# Redesigning a minibinder against a DUF6602 protein

The target is a DUF6602 domain-containing protein from Bacillota.

Target sequence: MNKEKRKQKLVANVKANYRQVEQSIVNQLYMKHDLHGTSIGSAREDIWAQLFDMIIPKKFVIEHSVFIIDSKGNVSSEVDLAILDETYTPYIFRYGRLKFIPIEAVAVVVECKSQSLNKDGITNWCNNLTELKTADNSIARIADRIAVGSVPTQKSTCPIRILCALNSEVDEKIKQEFDFVLVADNKEGKINIEGNTEGNLQGWFRKLNFHNTNPDGVIKDEEFLKEIKLEDYEVKDQDGTLVSLLTFNFQLNQLLMLINNPLLFPHRAYAKLFNAEGKDS

Starting binder sequence: HHHHDDDEEFRELMRRARELIRREFRENREEREEFRRRHGLSEEKLEILVALLSKRTGLPVDFLVRMFLFKGTDDVLRRALRELEEDIDDFLRR

In silico complex, binder last:
């Protein structure tokens, strides 16, 4: 038996299984619910959440229909899905479906396109999210030192923005506001990964941690990130088409490893917010 | 004892909300009229909403007042009203 042929068959089977899961998700997203008057948008949010639950690390929690706040009192529009790390930032302020989450806990924000949102609404959503700022007064032990304030590699981390849509006409300007755009196509039974997923990991690292600005100084080993492209994480089938779920899994998780540091939560900034300091700002 | 403490806490939240909302609207007349036109919401209902939400979420009254009056996200106000409208109406009937 040729060992190389056995390995090729195993790899092909794993890819085929991911294609089956992809098809199942697309089929579910296009199911009809008209007879019961239930919100199609809410059902689709649940299906998209199932996709994320399969690919993100277990330490993350997925919350539906949240508002994200910062320590200065700014608040986002409603966010359909938020993926957050509760390790040292465990608190969600909530009543019923009304949930408020500090931006420093949030790694990913997802907008699920629904019939209730138009293109202007998506632009507003993005602008309100951009107004949120992480605080820079955290205190944490990192290895053999106490870090006070921002760390050089994570000055002002922002959540990864994802748009999830069905076979829809999304304006290119709107797509530019998102890091990933996932489009479910019923015709082919595929989830297409669109958006600005090109570029090396240095560019992504700076985009997500420095709001496209430069670091204040030299970041050790950052030059290695220039050698690694996000496209290097693509997995393709025999015919050259992407195995979308496996590709997205690898790309998203690599970016999560560049932005997620729960040790840097700015507890003092939120204490000040809750002591009614926001009026004087 | 616990129920008595909760009732007193809510009255204090109401007093604080009323003080802050009236101060902000007194200082910003144009915003007061724009808020009423945009949302159709009385100051009394806003005071009750803020106090109820503060009691149930733990968020400070000052934060909630700033959020509803100044941050421009009509979504949060509409969602809060949807969650609490029955409780607000119940309070107003008593």
């Amino acid at each position: 038996m040729n060992k190389e042929k056995r390995k090729q068959k195993l790899v092909a089977n794993v890819k085929a299984n991911y294609r089956q899961v992809e098809q199942s998700i697309v089929n579910q997203l296009y199911m009809k619910h008209d007879l019961h008057g239930t919100s199609i948008g809410s059902a689709r949010e649940d299906i998209w959440a199932q996709l994320f639950d399969m690919i993100i690390p277990k330490k993350f929690v997925i919350e539906h229909s949240v508002f994200i706040i910062d320590s200065k009192g700014n608040v986002s529009s409603e966010v359909d899905l938020a993926i957050l790390d509760e390790t040292y930032t465990p608190y969600i302020f909530r009543y019923g479906r009304l949930k408020f989450i500090p931006i420093e806990a949030v790694a990913v924000v997802v907008e699920c396109k629904s019939q209730s949102l138009n293109k202007d609404g998506i632009t507003n959503w993005c602008n309100n999210l951009t107004e949120l700022k992480t605080a820079d007064n955290s205190i944490a032990r990192i290895a053999d030192r106490i870090a006070v304030g921002s760390v050089p590699t994570q000055k002002s981390t922002c959540p990864i923005r994802i748009l999830c849509a069905l076979n829809s006409e999304v304006d290119e300007k709107i797509k530019q506001e998102f890091d990933f755009v996932l489009v479910a196509d019923n015709k082919e039974g595929k989830i297409n990964i669109e958006g600005n997923t090109e570029g090396n990991l240095q560019g992504w690292f700076r985009k997500l941690n420095f709001h496209n600005t430069n670091p204040d100084g030299v970041i050790k080993d950052e030059e290695f990130l220039k050698e690694i492209k996000l496209e290097d994480y693509e997995v393709k089938d025999q015919d050259g088409t992407l195995v979308s779920l496996l590709t997205f899994n690898f790309q998203l998780n690599q970016l999560l490893m560049l932005i997620n540091n729960p040790l840097l939560f700015p507890h003092r900034a939120y204490a000040k917010l809750f002591n009614a300091e926001g009026k004087d700002s | 004892h616990h129920h008595h403490d909760d009732d007193e806490e809510f009255r204090e939240l109401m007093r604080r909300a009323r003080e802050l909302i009236r101060r902000e609207f007194r200082e910003n007349r144009e915003e007061r009229e724009e808020f009423r036109r945009r949302h159709g919401l009385s100051e009394e209902k806003l005071e009750i909403l803020v106090a109820l939400l503060s009691k149930r979420t733990g968020l400070p009254v000052d934060f909630l007042v700033r959020m509803f009056l100044f941050k421009g996200t009509d979504d949060v106000l509409r969602r809060a009203l949807r969650e609490l409208e029955e409780d607000i109406d119940d309070f107003l009937r008593r």

All structures and binding outcomes here are computed predictions, not measurements.

## 1. L84F

The starting binder is the first template, the best design so far on which each variant is built. Its L84, in helix 5, touches target Y95. With L84F, computed binding goes down. No reliable binding arrangement emerges, perhaps because a rigid ring fits this spot less well than leucine.

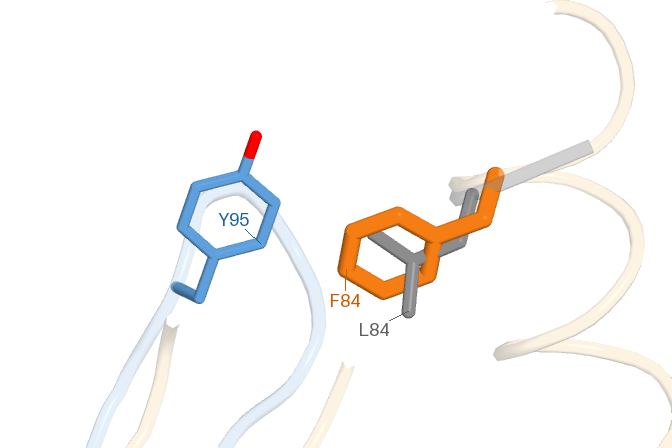
L84F beside target Y95, with the old side chain gray, the new one orange and the target blue. The close-ups each come from a single predicted structure, whose polar contacts are dashed; the text goes by what most predictions agree on, which may be fewer bonds.

## 2. R56N

Binder R56, in helix 3, lies against target Y95 and hydrogen-bonds to it. R56N ranks higher and becomes the template. Asparagine keeps the contact without the hydrogen bond, while binder L53 reaches Y95 and binder D75 leaves target F67. A shorter, neutral side chain may let the helix settle against the tyrosine.

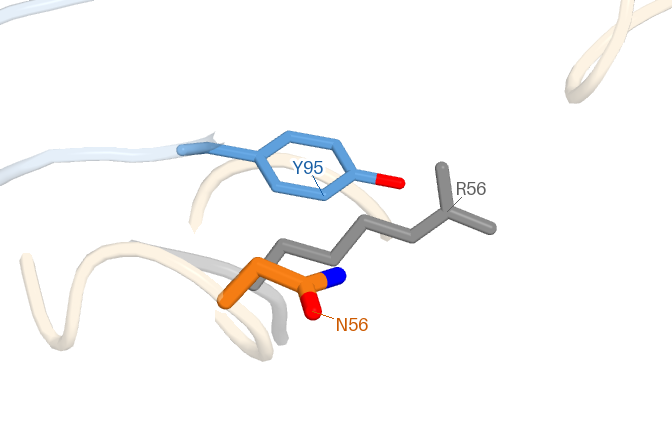
R56N beside target Y95.

## 3. M67I

M67I replaces a helix 4 methionine that touches target V75 and F100. Computed binding is essentially unchanged, so methionine stays. Isoleucine reaches only V75, and binder E83 loses target L98. New contacts may compensate: binder L53, G72 and T73 engage target L98, N128 and V75, respectively.

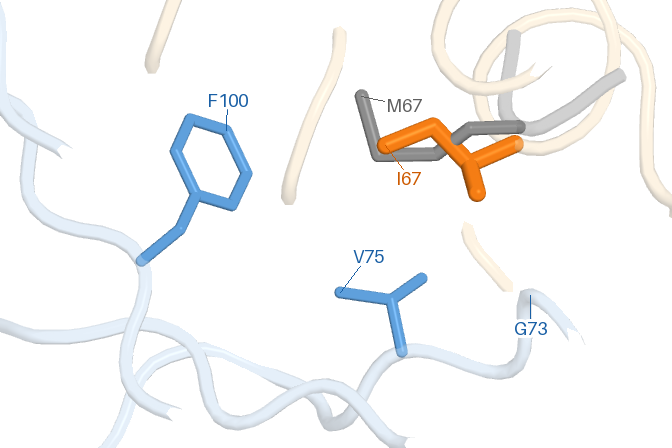
M67I with target G73, V75 and F100.

## 4. P60F

Binder P60 rests against target F274 from the loop before helix 4. P60F is strongly disfavored by the calculation, which cannot place the binder with confidence. Proline restricts the backbone, so it may shape this loop in a way that bulky phenylalanine cannot.

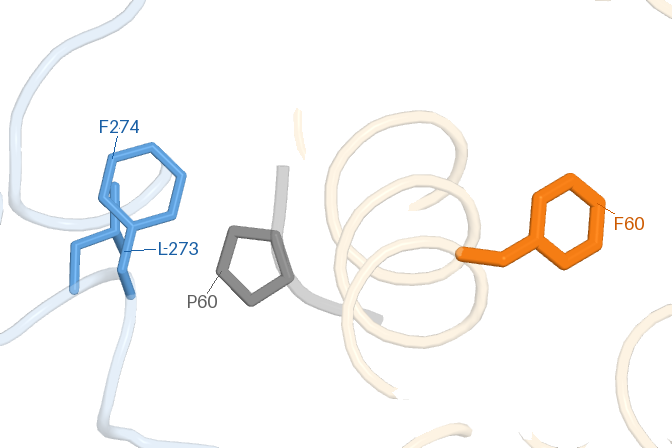
P60F laid onto the template's pose, near target L273 and F274.

## 5. E83I

In helix 5, binder E83 touches target R97 and L98 and forms a salt bridge with R97. E83I ranks lower and yields no dependable complex. Losing the negative charge beside the arginine is a plausible cause.

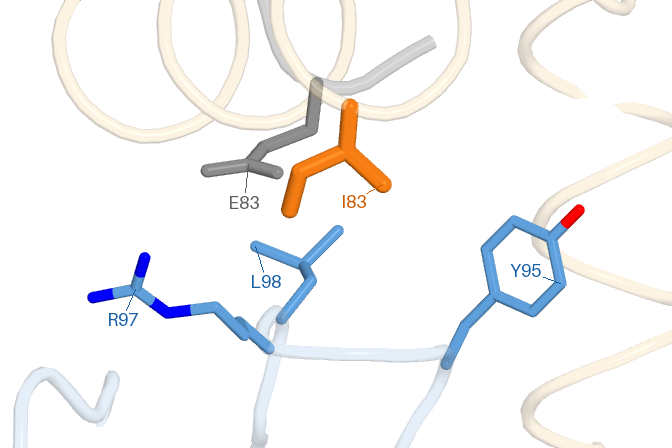
E83I with target Y95, R97 and L98.

## 6. L84Q

L84Q puts an amide in place of the binder leucine, which now touches both target Y95 and L98. The variant comes out far behind in the prediction, with its placement uncertain. Polar glutamine probably suits these largely nonpolar neighbors poorly.

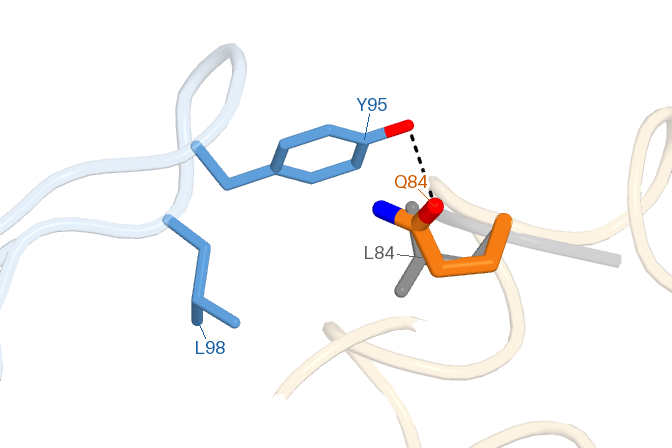
L84Q with target Y95 and L98.

## 7. L59V

Binder loop residue L59 nestles among target F93, F100 and F274. L59V is expected to be a much weaker binder, and its contacts cannot be assigned reliably. Valine is still hydrophobic but one carbon shorter, so it may fail to fill the space between the rings.

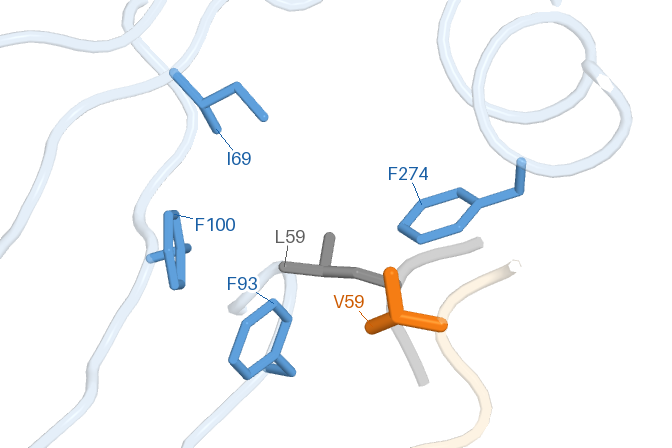
L59V among target I69, F93, F100 and F274.

## 8. F63N

F63N removes a ring in binder helix 4 that contacts target I69, G73 and L273. Computed binding goes down sharply, leaving no convincing arrangement. A small polar amide is likely a poor cover for this hydrophobic patch.

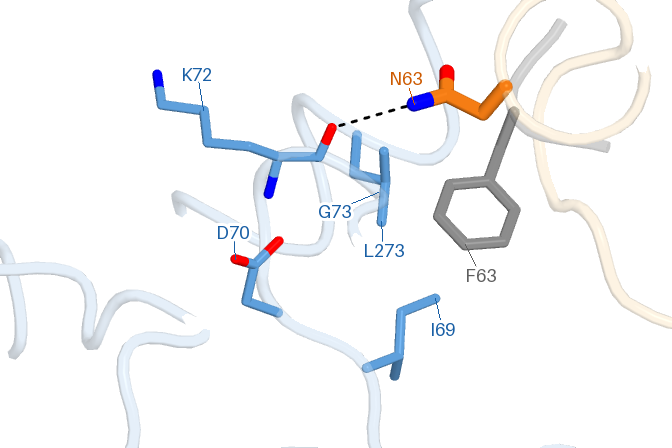
F63N with nearby target residues, including I69, G73 and L273.

## 9. L84Y

L84Y introduces tyrosine where the binder leucine meets target Y95 and L98. It ranks far lower, again without a trustworthy complex. Together, the phenylalanine, glutamine and tyrosine variants suggest that this position needs both leucine's moderate size and its nonpolar character.

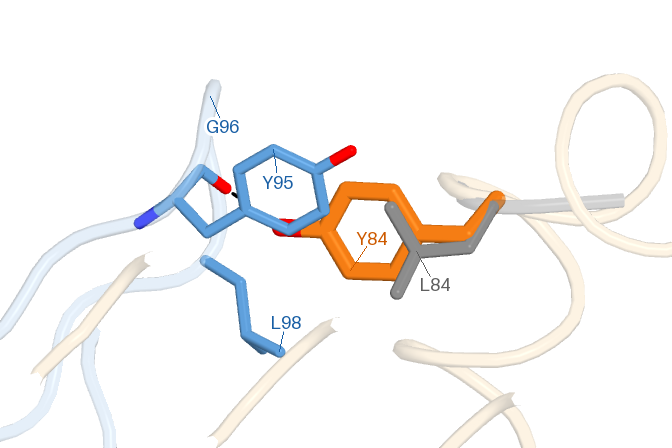
L84Y with target Y95, G96 and L98.

## 10. R78D

R78D reverses the charge of a binder helix 5 residue that has no persistent contact with the target. The prediction puts it about level with the template, which is retained. Aspartate also stays out of the interface, probably explaining the tolerance.

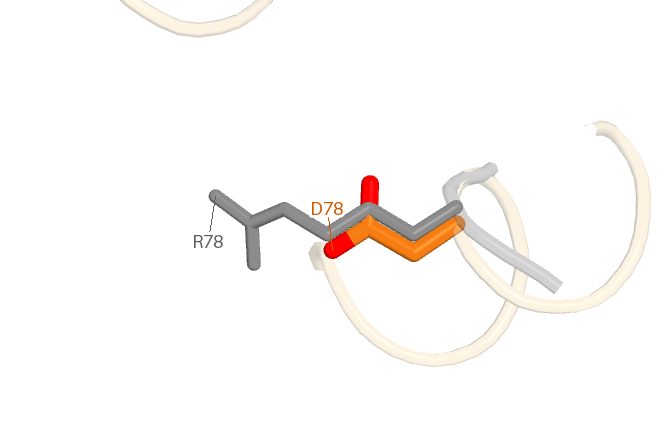
R78D, with no target residue close enough to draw.

## 11. D62E

Binder D62, in helix 4, touches target E277 and hydrogen-bonds to the backbone of target G278. D62E ranks about the same and is not carried forward. Glutamate simply lies against G278, suggesting that the hydrogen bond is dispensable.

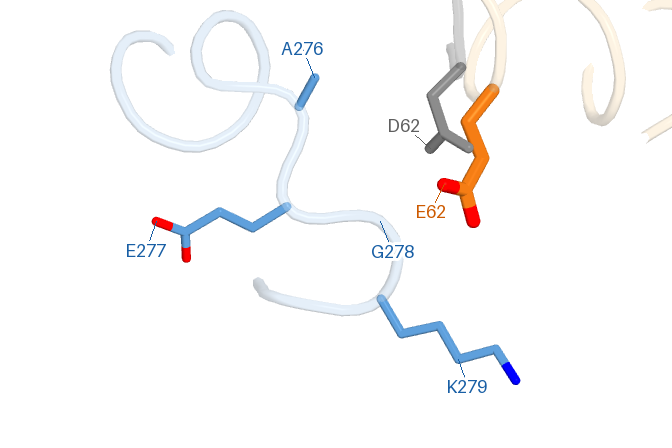
D62E with target A276, E277, G278 and K279.

## 12. L53I

L53I moves the branch point of a binder helix 3 side chain that touches target Y95. The calculation favors it, and it joins R56N in the template. Isoleucine contacts target L98 instead, while binder E83 loses L98 and binder D62 adds packing against target G278. The new shape may fit L98 more closely.

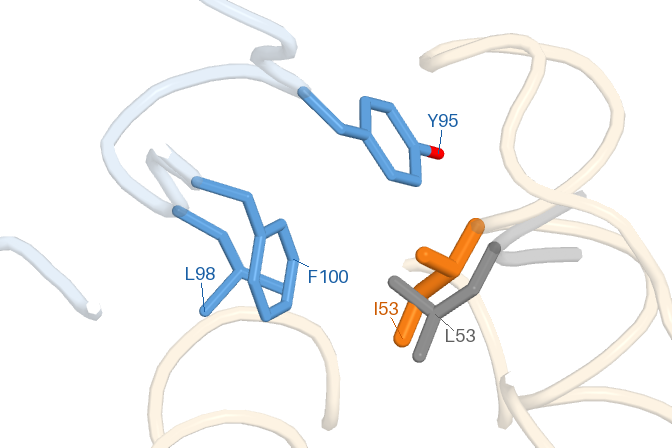
L53I with target Y95, L98 and F100.

## 13. D62Q + E83I

D62Q + E83I removes two binder charges: D62 contacts target E277 and G278, and E83 touches target R97. This variant comes out behind in the prediction. Q62 only grazes target F274 and A276, I83 touches target R97 and L98, and binder R79 loses its hydrogen bond to the R97 backbone. E83I was also disfavored on an earlier template and may contribute, but the two effects cannot be separated here.

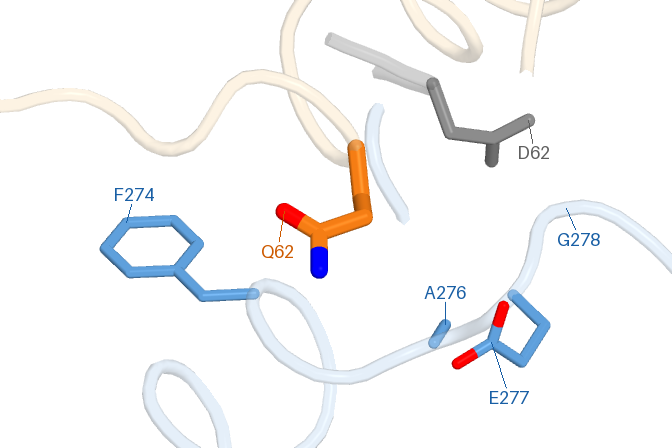
D62Q with target F274, A276, E277 and G278.

## 14. F63L + M67W

F63L + M67W alters neighboring turns of binder helix 4. F63 touches target I69, G73 and L273, while M67 touches target V75 and F100. Computed binding goes up greatly, and both replacements enter the template.

L63 keeps G73 and L273. W67 spans I69, G73, V75 and F100 and hydrogen-bonds to the G73 backbone. The backbone of binder G72 gains hydrogen bonds to target N124 and N128, and binder V76 reaches target V75. Binder T57 and L59 lose target F93, and binder D62 loses its packing against target G278. Leucine may make room for tryptophan, which offers a broad nonpolar face and a hydrogen-bond donor, but neither replacement is tested alone.

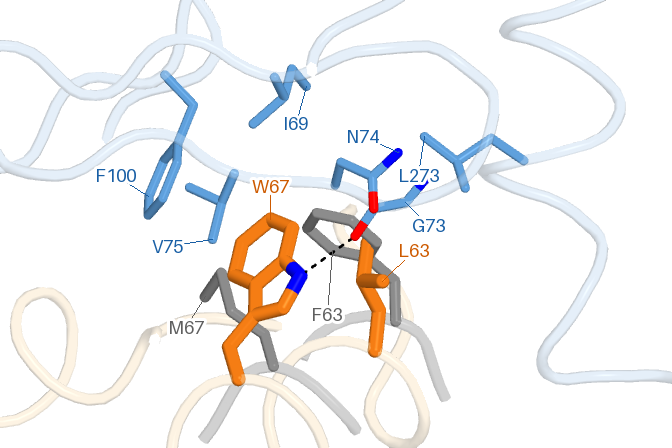
F63L + M67W with target I69, G73, N74, V75, F100 and L273.

## 15. E83L + D87A

Binder E83 touches target R97, and binder D87 hydrogen-bonds to target Y95. E83L + D87A makes both helix 5 positions nonpolar and is heavily disfavored by the calculation. No credible binding arrangement remains. Lost polar interactions are a likely cause, although each replacement's share is unknown.

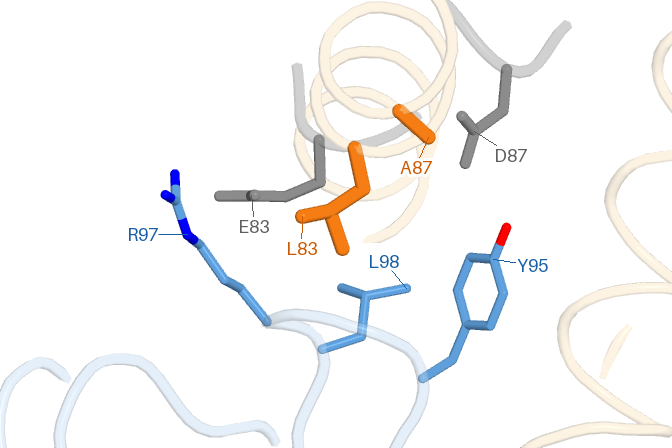
E83L + D87A with target Y95, R97 and L98.

## 16. L52M + G72E

Binder L52, in helix 3, touches target Y95, while binder loop residue G72 hydrogen-bonds to target N124 and N128. L52M + G72E leaves computed binding about where it was, so the template stands. Both positions keep their contacts; binder T57 regains target F93, and binder R66 bonds to the backbone of target G73. Position 72 may accept glutamate because its hydrogen bonds use the backbone.

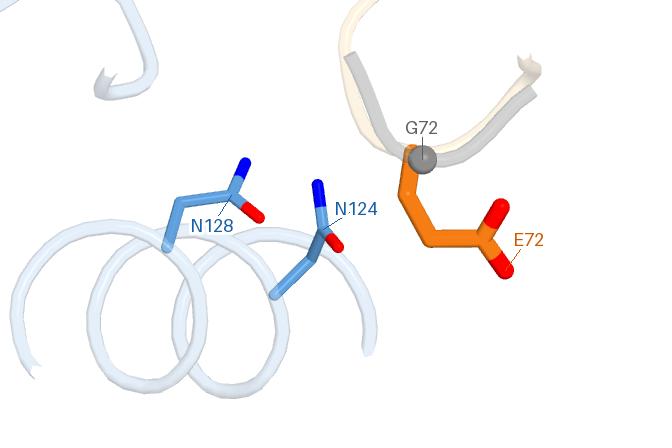
G72E with target N124 and N128.

## What the predictions favor

The best design carries L53I + R56N + F63L + M67W. It is expected to be a much stronger binder than the start, and its interface is modelled with confidence.

Final binder sequence: HHHHDDDEEFRELMRRARELIRREFRENREEREEFRRRHGLSEEKLEILVALISKNTGLPVDLLVRWFLFKGTDDVLRRALRELEEDIDDFLRR

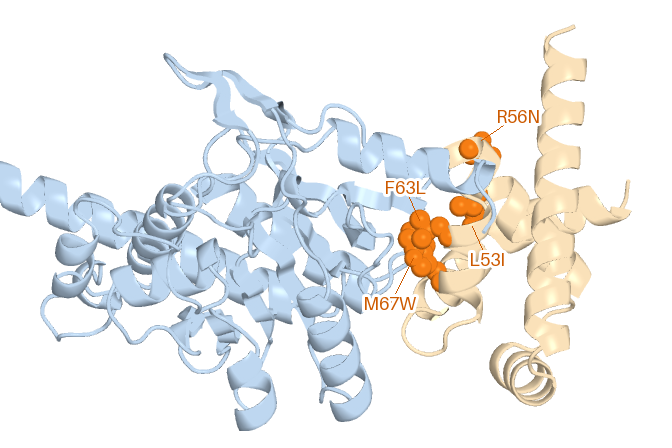
The final complex, with the target pale blue, the binder pale orange and the replaced side chains as orange spheres.

The predictions favor closely fitted hydrophobic side chains across target I69, V75, F100, L273 and F274. On the binder, this means leucine at 63 paired with tryptophan at 67, alongside L59 and P60 in the loop. Around target Y95 and L98, they favor isoleucine at binder position 53, compact asparagine at 56 and leucine at 84.

Polar contacts complete the modelled interface. Binder E83 lies against target R97, and binder D87 bonds to target Y95. Binder R79 and R82, neither of them varied, form salt bridges with target E78. The backbone at binder position 72 engages target N124 and N128 with either glycine or glutamate.

The calculations argue against shortening binder L59, putting a bulky aromatic at 60, placing amides at 63 or 84, using aromatic rings at 84, or making E83 nonpolar, alone or together with D87.